User: The target is a bacterial TOBE domain protein.

Target sequence: MISGSVTRQGIYADKKDICELYIDKDCSHYLPHEHGKKKIININIGTKTYEAGVHETKEGVVWISSVLYERNQKKVKARLVDALAAIGLRKGDPVKIKLNNDGIFSVVR

Starting nanobody, numbered sequentially along the chain: DVQLVESGGGLVQPGGSLRLSCAASESLSSTDILAWYRQGPGEQRELVAVIFSGNVTLYADSVKGRFTISRDNAKNMVYLLMSNLRPEDTAVYYCNRLNQRPWGQGTQVTVSS

The predicted pose of the binder on its target:
Amino acid sequence: MISGSVTRQGIYADKKDICELYIDKDCSHYLPHEHGKKKIININIGTKTYEAGVHETKEGVVWISSVLYERNQKKVKARLVDALAAIGLRKGDPVKIKLNNDGIFSVVR
Amino acid sequence: DVQLVESGGGLVQPGGSLRLSCAASESLSSTDILAWYRQGPGEQRELVAVIFSGNVTLYADSVKGRFTISRDNAKNMVYLLMSNLRPEDTAVYYCNRLNQRPWGQGTQVTVSS
Repeated sequence: MISGSVTRQGIYADKKDICELYIDKDCSHYLPHEHGKKKIININIGTKTYEAGVHETKEGVVWISSVLYERNQKKVKARLVDALAAIGLRKGDPVKIKLNNDGIFSVVR
Repeated sequence: DVQLVESGGGLVQPGGSLRLSCAASESLSSTDILAWYRQGPGEQRELVAVIFSGNVTLYADSVKGRFTISRDNAKNMVYLLMSNLRPEDTAVYYCNRLNQRPWGQGTQVTVSS
């Protein structure tokens, strides 16, 4: 079980928050991470599966990007804030992430 | 895309051991997450073992204590050492970066008398 939080980094033009998922330091090894290089995971949020970018600072802080791509034929671009809102999560909320038996992560409320 | 090629499968008797190998076409980062999956006849592909950053490992309950995942980053290899094999371990085994396409051909493991 991976712990983290929804962290606001700014505001979109439609007044929605630009949110990222910051990963607790003691959980960062459960995600692929490399400073200066985006790594990709597959993650379920609500009813959809996304490709998500995972990033790392030089200080070892790991976070999931505000931009997602639906894992489908069209690879539809999506905003993390919208995906999280669909399951009732918003800035400042704690988040839990699990690894499923198919190797896809899931956000759990 | 990194290609991952599985090998080392074969026919083995119950109670036997086998080591599977997974060769990467490009250098793997020490922080990449690698996994072994298996798929039995008529079943969905299931996660068997995962090796995380820092060599932290996770195993399916059905293989705990019998299987060991390891990696040799200098050789771009991931291994699965299987011990005390049972007929229910019969499957095609795949190496992958957590359900990312493309999948390899896999390597068949058959446990039978």

All structures and binding effects here come from computed predictions, not laboratory measurements.

What does L98G do in the nanobody's CDR3?

Advisor: It is predicted to weaken binding. Leu98 rests against the target's Leu99, Gly103 and Phe105, whereas glycine offers only a backbone hydrogen bond to target Asn42. That probably cannot replace the hydrophobic contact, and the binder's Tyr37 also loses hold of target Asp102.

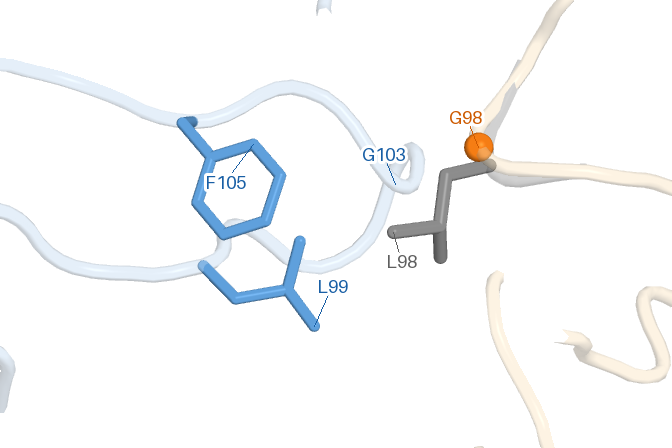
L98G beside target Leu99, Gly103 and Phe105, with the old side chain gray, the new orange and target residues blue. Throughout, dashed lines are the polar contacts of just the one model drawn; a bond that most other predictions lack is treated as absent in the text.

User: What about T31L/D32E/F52I, across CDR1 and CDR2?

Advisor: This mutant comes out far behind in the prediction. Originally, Thr31 hydrogen-bonds to the target's His33 backbone, Asp32 forms a salt bridge with its Lys39, and Phe52 lies against its Tyr30 and Leu99. The mutant cannot be placed reliably, so its contacts are unknown.

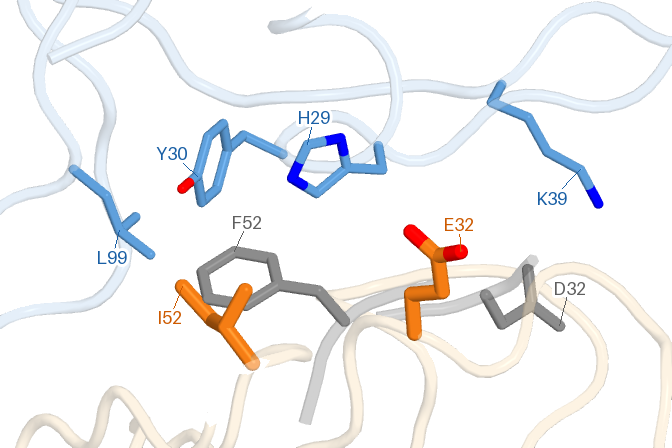
F52I and D32E near target His29, Tyr30, Lys39 and Leu99.

User: And S53V/N55G/Q100L?

Advisor: Together they are predicted to be neutral, so the start remains the running best. Val53 adds a backbone hydrogen bond to target His29 and reaches target His33, while position 55 makes no lasting contact either way. Leu100 trades glutamine's hydrogen bond to target Ile40 for nonpolar contact. Losses elsewhere, including Tyr37's hold on target Asp102, may offset the gains.

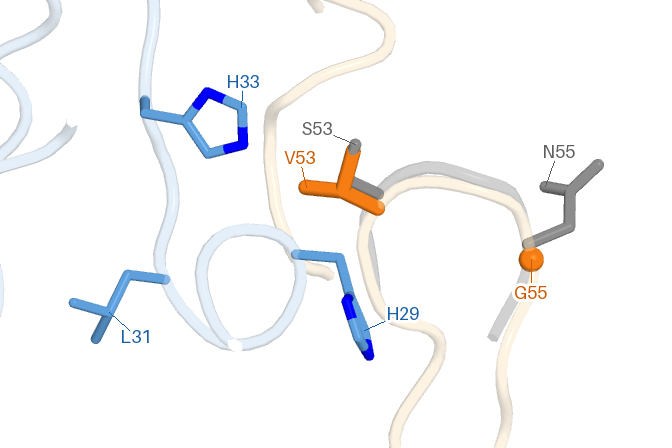
S53V and N55G with target His29, Leu31 and His33.

User: How does T31S/I33Y/F52Y fare?

Advisor: It is predicted to bind much more weakly, and no dependable pose emerges. Ile33 originally nestles against the target's Tyr30, Leu31 and Pro32, with Phe52 also on Tyr30. The larger, more polar tyrosines may fit this surface poorly, though neither is tested alone.

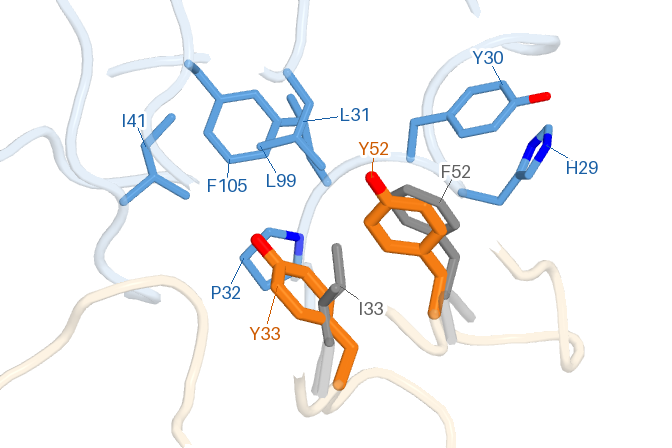
I33Y and F52Y near target Tyr30, Leu31, Pro32 and Leu99.

User: What happens with T31S/I33V/S53V?

Advisor: Binding is predicted to strengthen, making this the running best. Ser31 pairs backbones with target His33 and adds hydrogen bonds to target Glu34 and Lys39. Val33 gives up the target's Tyr30 but keeps its Leu31 and Pro32, and Val53 again bonds to its His29 backbone. The smaller CDR1 side chains may let the loop settle better, but the three edits share the credit.

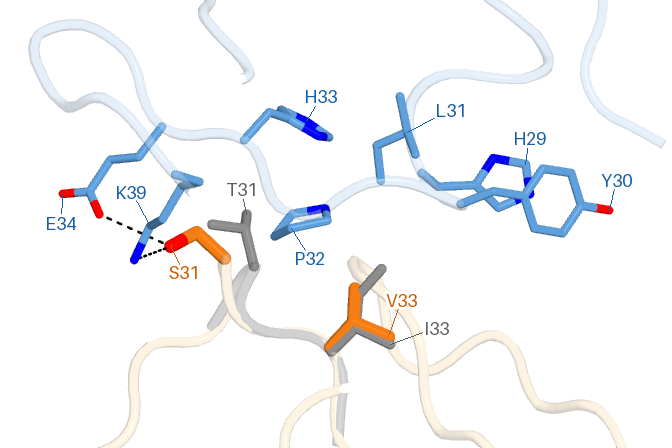
T31S and I33V against target Leu31, Pro32, His33, Glu34 and Lys39.

User: Building on that, what does R101G do in CDR3?

Advisor: The prediction is deleterious. Arg101 sits near the target's Arg71, so removing a like charge might seem helpful. However, glycine makes no stable contact, and the binder's Asn99 loses a hydrogen bond to Arg71 and its packing against target Gly103 and Ile104. Glycine's flexibility may loosen the loop.

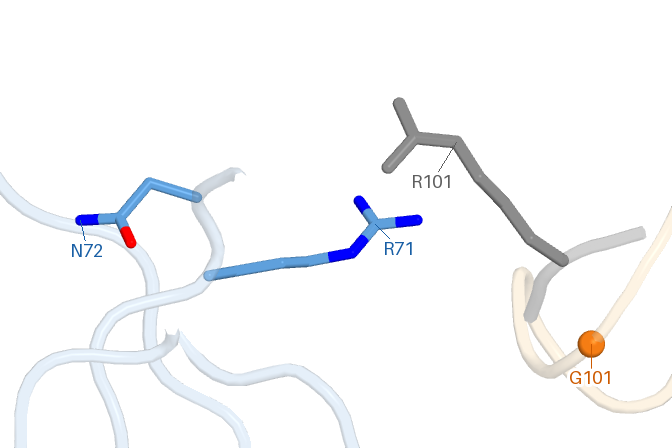
R101G near target Arg71 and Asn72.

User: And S31N/N99T/R101G?

Advisor: This mutant is predicted to bind more weakly than the running best. Asn31 keeps the backbone pairing but drops the hydrogen bonds to target Glu34 and Lys39. Thr99 bonds only to target Asn42, where asparagine also engaged Arg71 and Asp102. Gly101 again contacts nothing steadily.

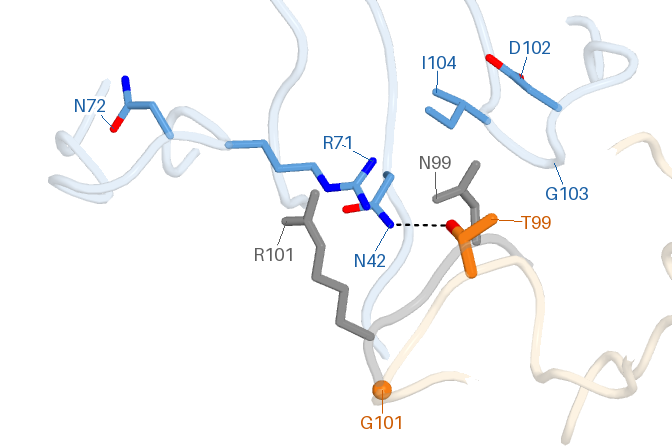
N99T and R101G around target Asn42, Arg71 and Asp102.

User: What about V33A/Q100A/R101I?

Advisor: It is predicted to weaken binding greatly. Ala33 loses target Leu31 and only grazes Pro32, Ala100 gives up the hydrogen bond to target Ile40, and Ile101 finds no partner. The binder's Ser31 also loses its backbone pairing, suggesting that CDR1 slips.

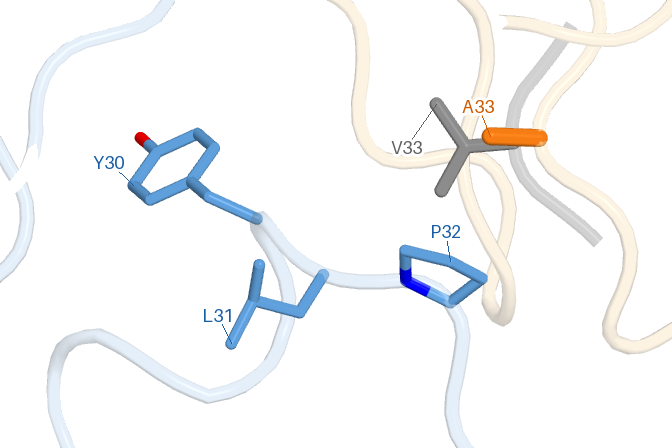
V33A beside target Tyr30, Leu31 and Pro32.

User: How does D32W/V33P/V53A compare?

Advisor: It falls far behind in the prediction. Trp32 leans on target Pro32 and Lys39 but cannot form aspartate's salt bridge. Pro33 loses target Leu31, and Ala53 loses both the backbone bond to target His29 and the contact with His33. Added bulk at 32 apparently does not compensate.

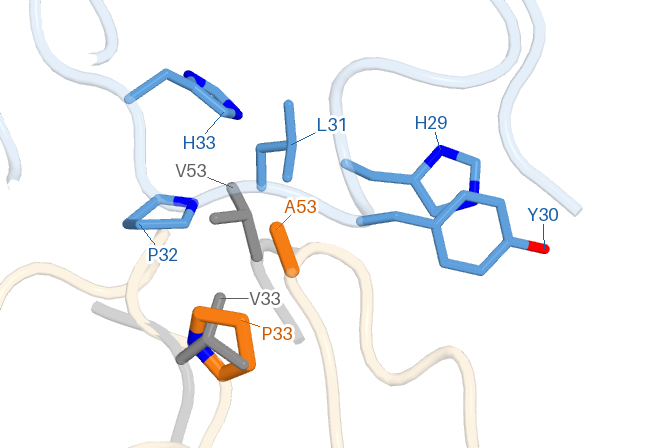
V33P and V53A with target His29, Leu31, Pro32 and His33.

User: And D32T/N99S/Q100L?

Advisor: Weaker binding is predicted. Ser99 makes a different set of hydrogen bonds, to target Asn42 and Gly103, abandoning Arg71 and Asp102. Leu100 lies against target Ile40 and Ile41. Uncharged Thr32 only brushes target Lys39, and the binder's Ser31 lets go of that lysine too, a plausible cost.

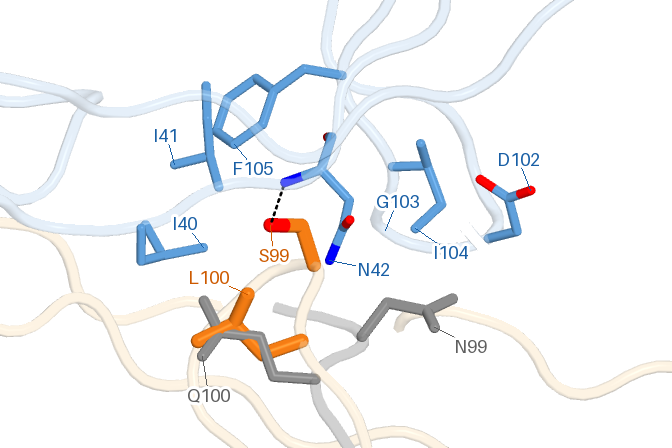
N99S and Q100L near target Ile40, Ile41, Asn42 and Gly103.

User: What does S31E/V33Y/R101K do?

Advisor: It is predicted to be strongly deleterious. Glu31 holds none of serine's contacts, perhaps repelled by target Glu34. Tyr33 keeps target Pro32 but loses Leu31, and Lys101 just skims target Asn72. In CDR2, Val53 also comes away from target His29.

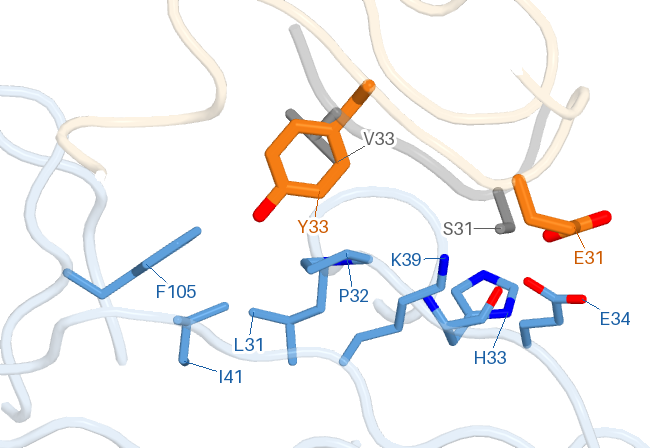
V33Y and S31E near target Leu31, Pro32, His33 and Glu34.

User: What about N99H/Q100L/R101K, all in CDR3?

Advisor: The mutant is predicted to bind far more weakly. His99 moves to target Ile40 and Ile41, forfeiting asparagine's bonds to Asn42, Arg71 and Asp102. Leu100 lies on target Arg71 instead of Ile40, and Lys101 has no lasting partner. The loop appears to shift, possibly because histidine's ring fits poorly.

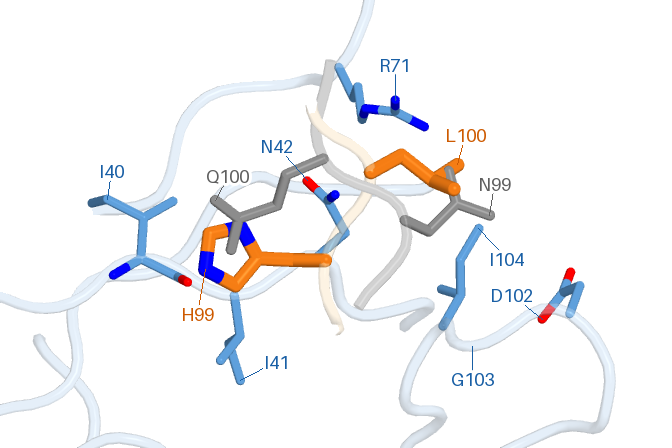
N99H and Q100L around target Ile40, Ile41, Asn42 and Arg71.

User: And S31Q/V53L/L98R?

Advisor: These edits are predicted to weaken binding sharply, leaving the pose uncertain. They enlarge residues that met the target's Glu34, His29 and Phe105, respectively. Arg98 would put a charge on a hydrophobic patch, though the blame cannot be assigned to it alone.

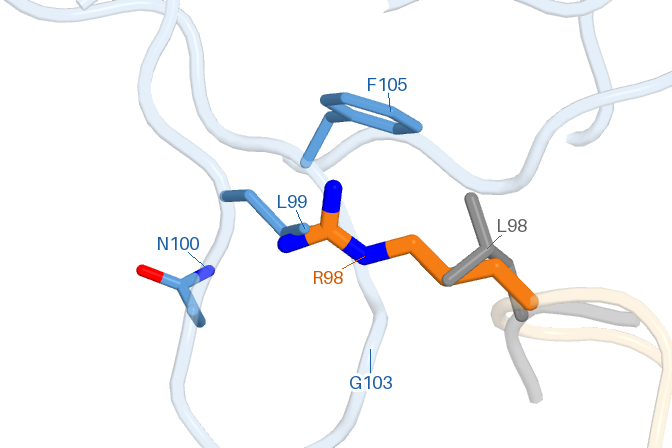
L98R, overlaid on the earlier design's pose, with target Leu99, Gly103 and Phe105.

User: How about D32V/L58K/L98F?

Advisor: It comes out well behind in the prediction, with no trustworthy placement. Val32 cannot form the salt bridge to target Lys39, and Phe98 may be too bulky for leucine's spot beside target Phe105. Leu58, in CDR2, had only grazed target Leu99.

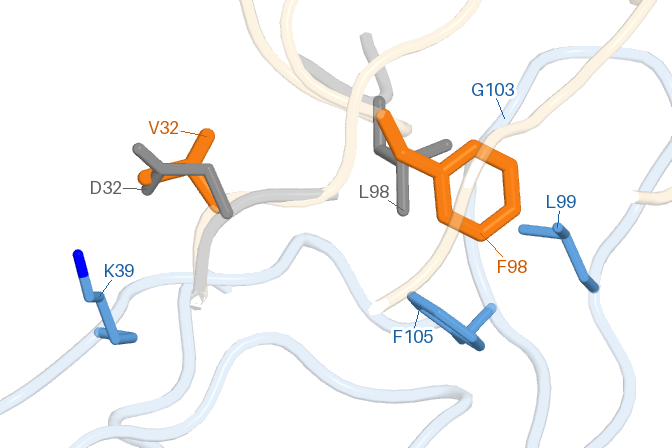
L98F and D32V, overlaid on the earlier design's pose, with target Lys39, Leu99 and Phe105.

User: What does S31R do?

Advisor: It is predicted to bind more tightly and becomes the running best. Arg31 gives up serine's hydrogen bonds to target Glu34 and Lys39 but keeps the backbone pairing with His33, adds another bond to that backbone and forms a salt bridge with target Glu56. Its length and positive charge seem to suit this acidic patch.

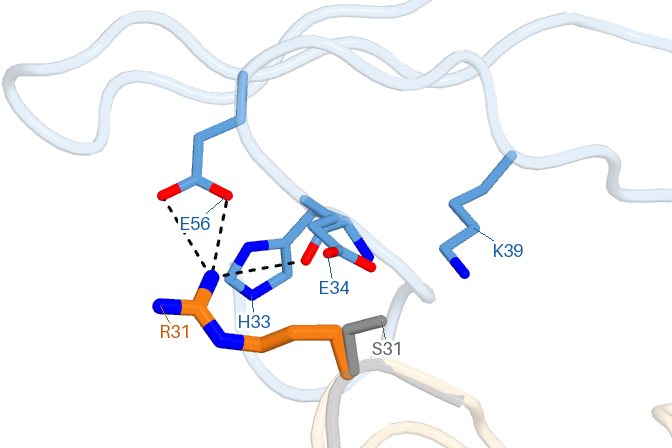
S31R with target His33, Glu34, Lys39 and Glu56.

User: From there, what about S29A/R31K/L98P?

Advisor: A large loss of binding is predicted. Ala29 drops serine's faint contacts with target Glu34 and Lys39. Lys31, though still positive, loses the salt bridge to target Glu56. Pro98 leaves target Leu99 and scarcely reaches Gly103 and Phe105, so both CDR1 and CDR3 lose contacts.

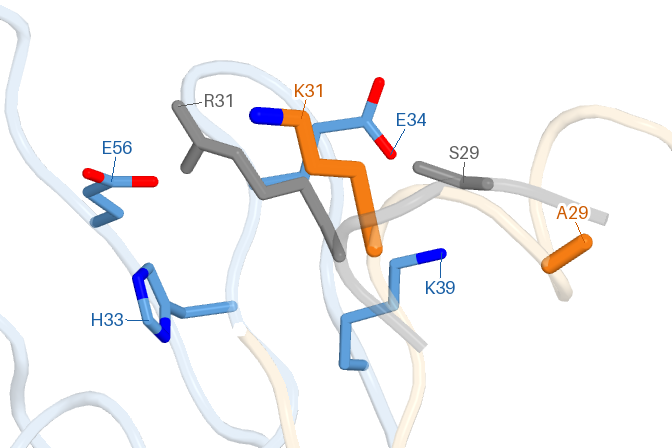
R31K and S29A near target His33, Glu34, Lys39 and Glu56.

User: And L28I/L58R/Q100L?

Advisor: This mutant comes out ahead in the prediction and becomes the running best. Position 28 makes no steady contact before or after. Arg58 gains a hydrogen bond to the target's Leu99 backbone, and Leu100 swaps glutamine's bond to target Ile40 for hydrophobic contact. Q100L also appears in neutral and weaker mutants, so its own contribution is unclear.

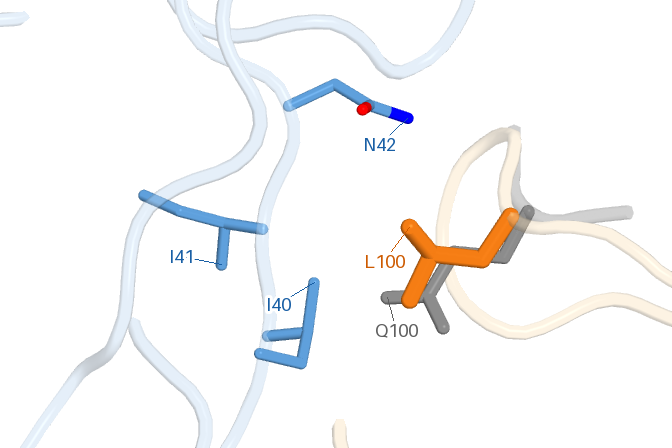
Q100L beside target Ile40, Ile41 and Asn42.

User: Which design is best overall?

Advisor: That one, which carries L28I/T31R/I33V/S53V/L58R/Q100L relative to the start. It is predicted to bind much more tightly than the starting nanobody, with a confidently modelled interface.

Final sequence: DVQLVESGGGLVQPGGSLRLSCAASESISSRDVLAWYRQGPGEQRELVAVIFVGNVTRYADSVKGRFTISRDNAKNMVYLLMSNLRPEDTAVYYCNRLNLRPWGQGTQVTVSS

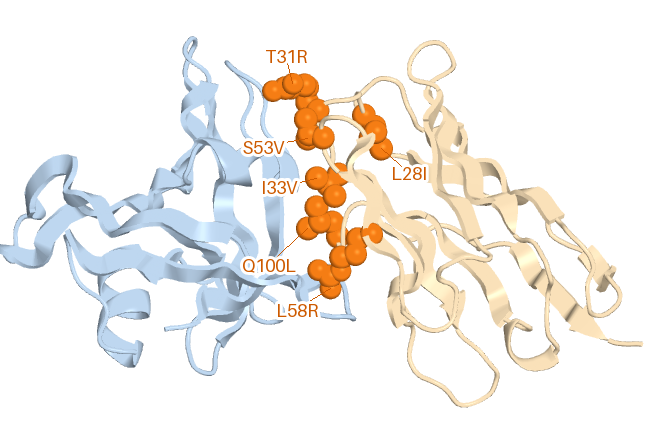
The final complex, with the target pale blue, the binder pale orange and side chains that differ from the start as orange spheres.

User: What does this target want from a binder?

Advisor: In CDR1, the predictions favor arginine at 31 to reach target His33 and Glu56, aspartate at 32 for target Lys39, and a compact hydrophobic residue such as valine at 33 against target Leu31 and Pro32.

In CDR2, they favor keeping Phe52 on target Tyr30 and Leu99, Val53 and Val56 beside target His29, and Arg58 at the target's Leu99 backbone. Framework Tyr37 and Leu47 add hydrogen bonds to the backbone of target Asp102 and Asn101.

In CDR3, they favor leucine at 98 on the target's Leu99 and Phe105, and asparagine at 99 to link target Asn42, Arg71 and Asp102. Leucine at 100 suits target Ile40.

They disfavor glycine at 98 or 101. On less certain evidence from combined edits, they also argue against glutamate at 31, losing the charge at 32, tyrosine, alanine or proline at 33, and replacing Phe52, Leu98 or Asn99.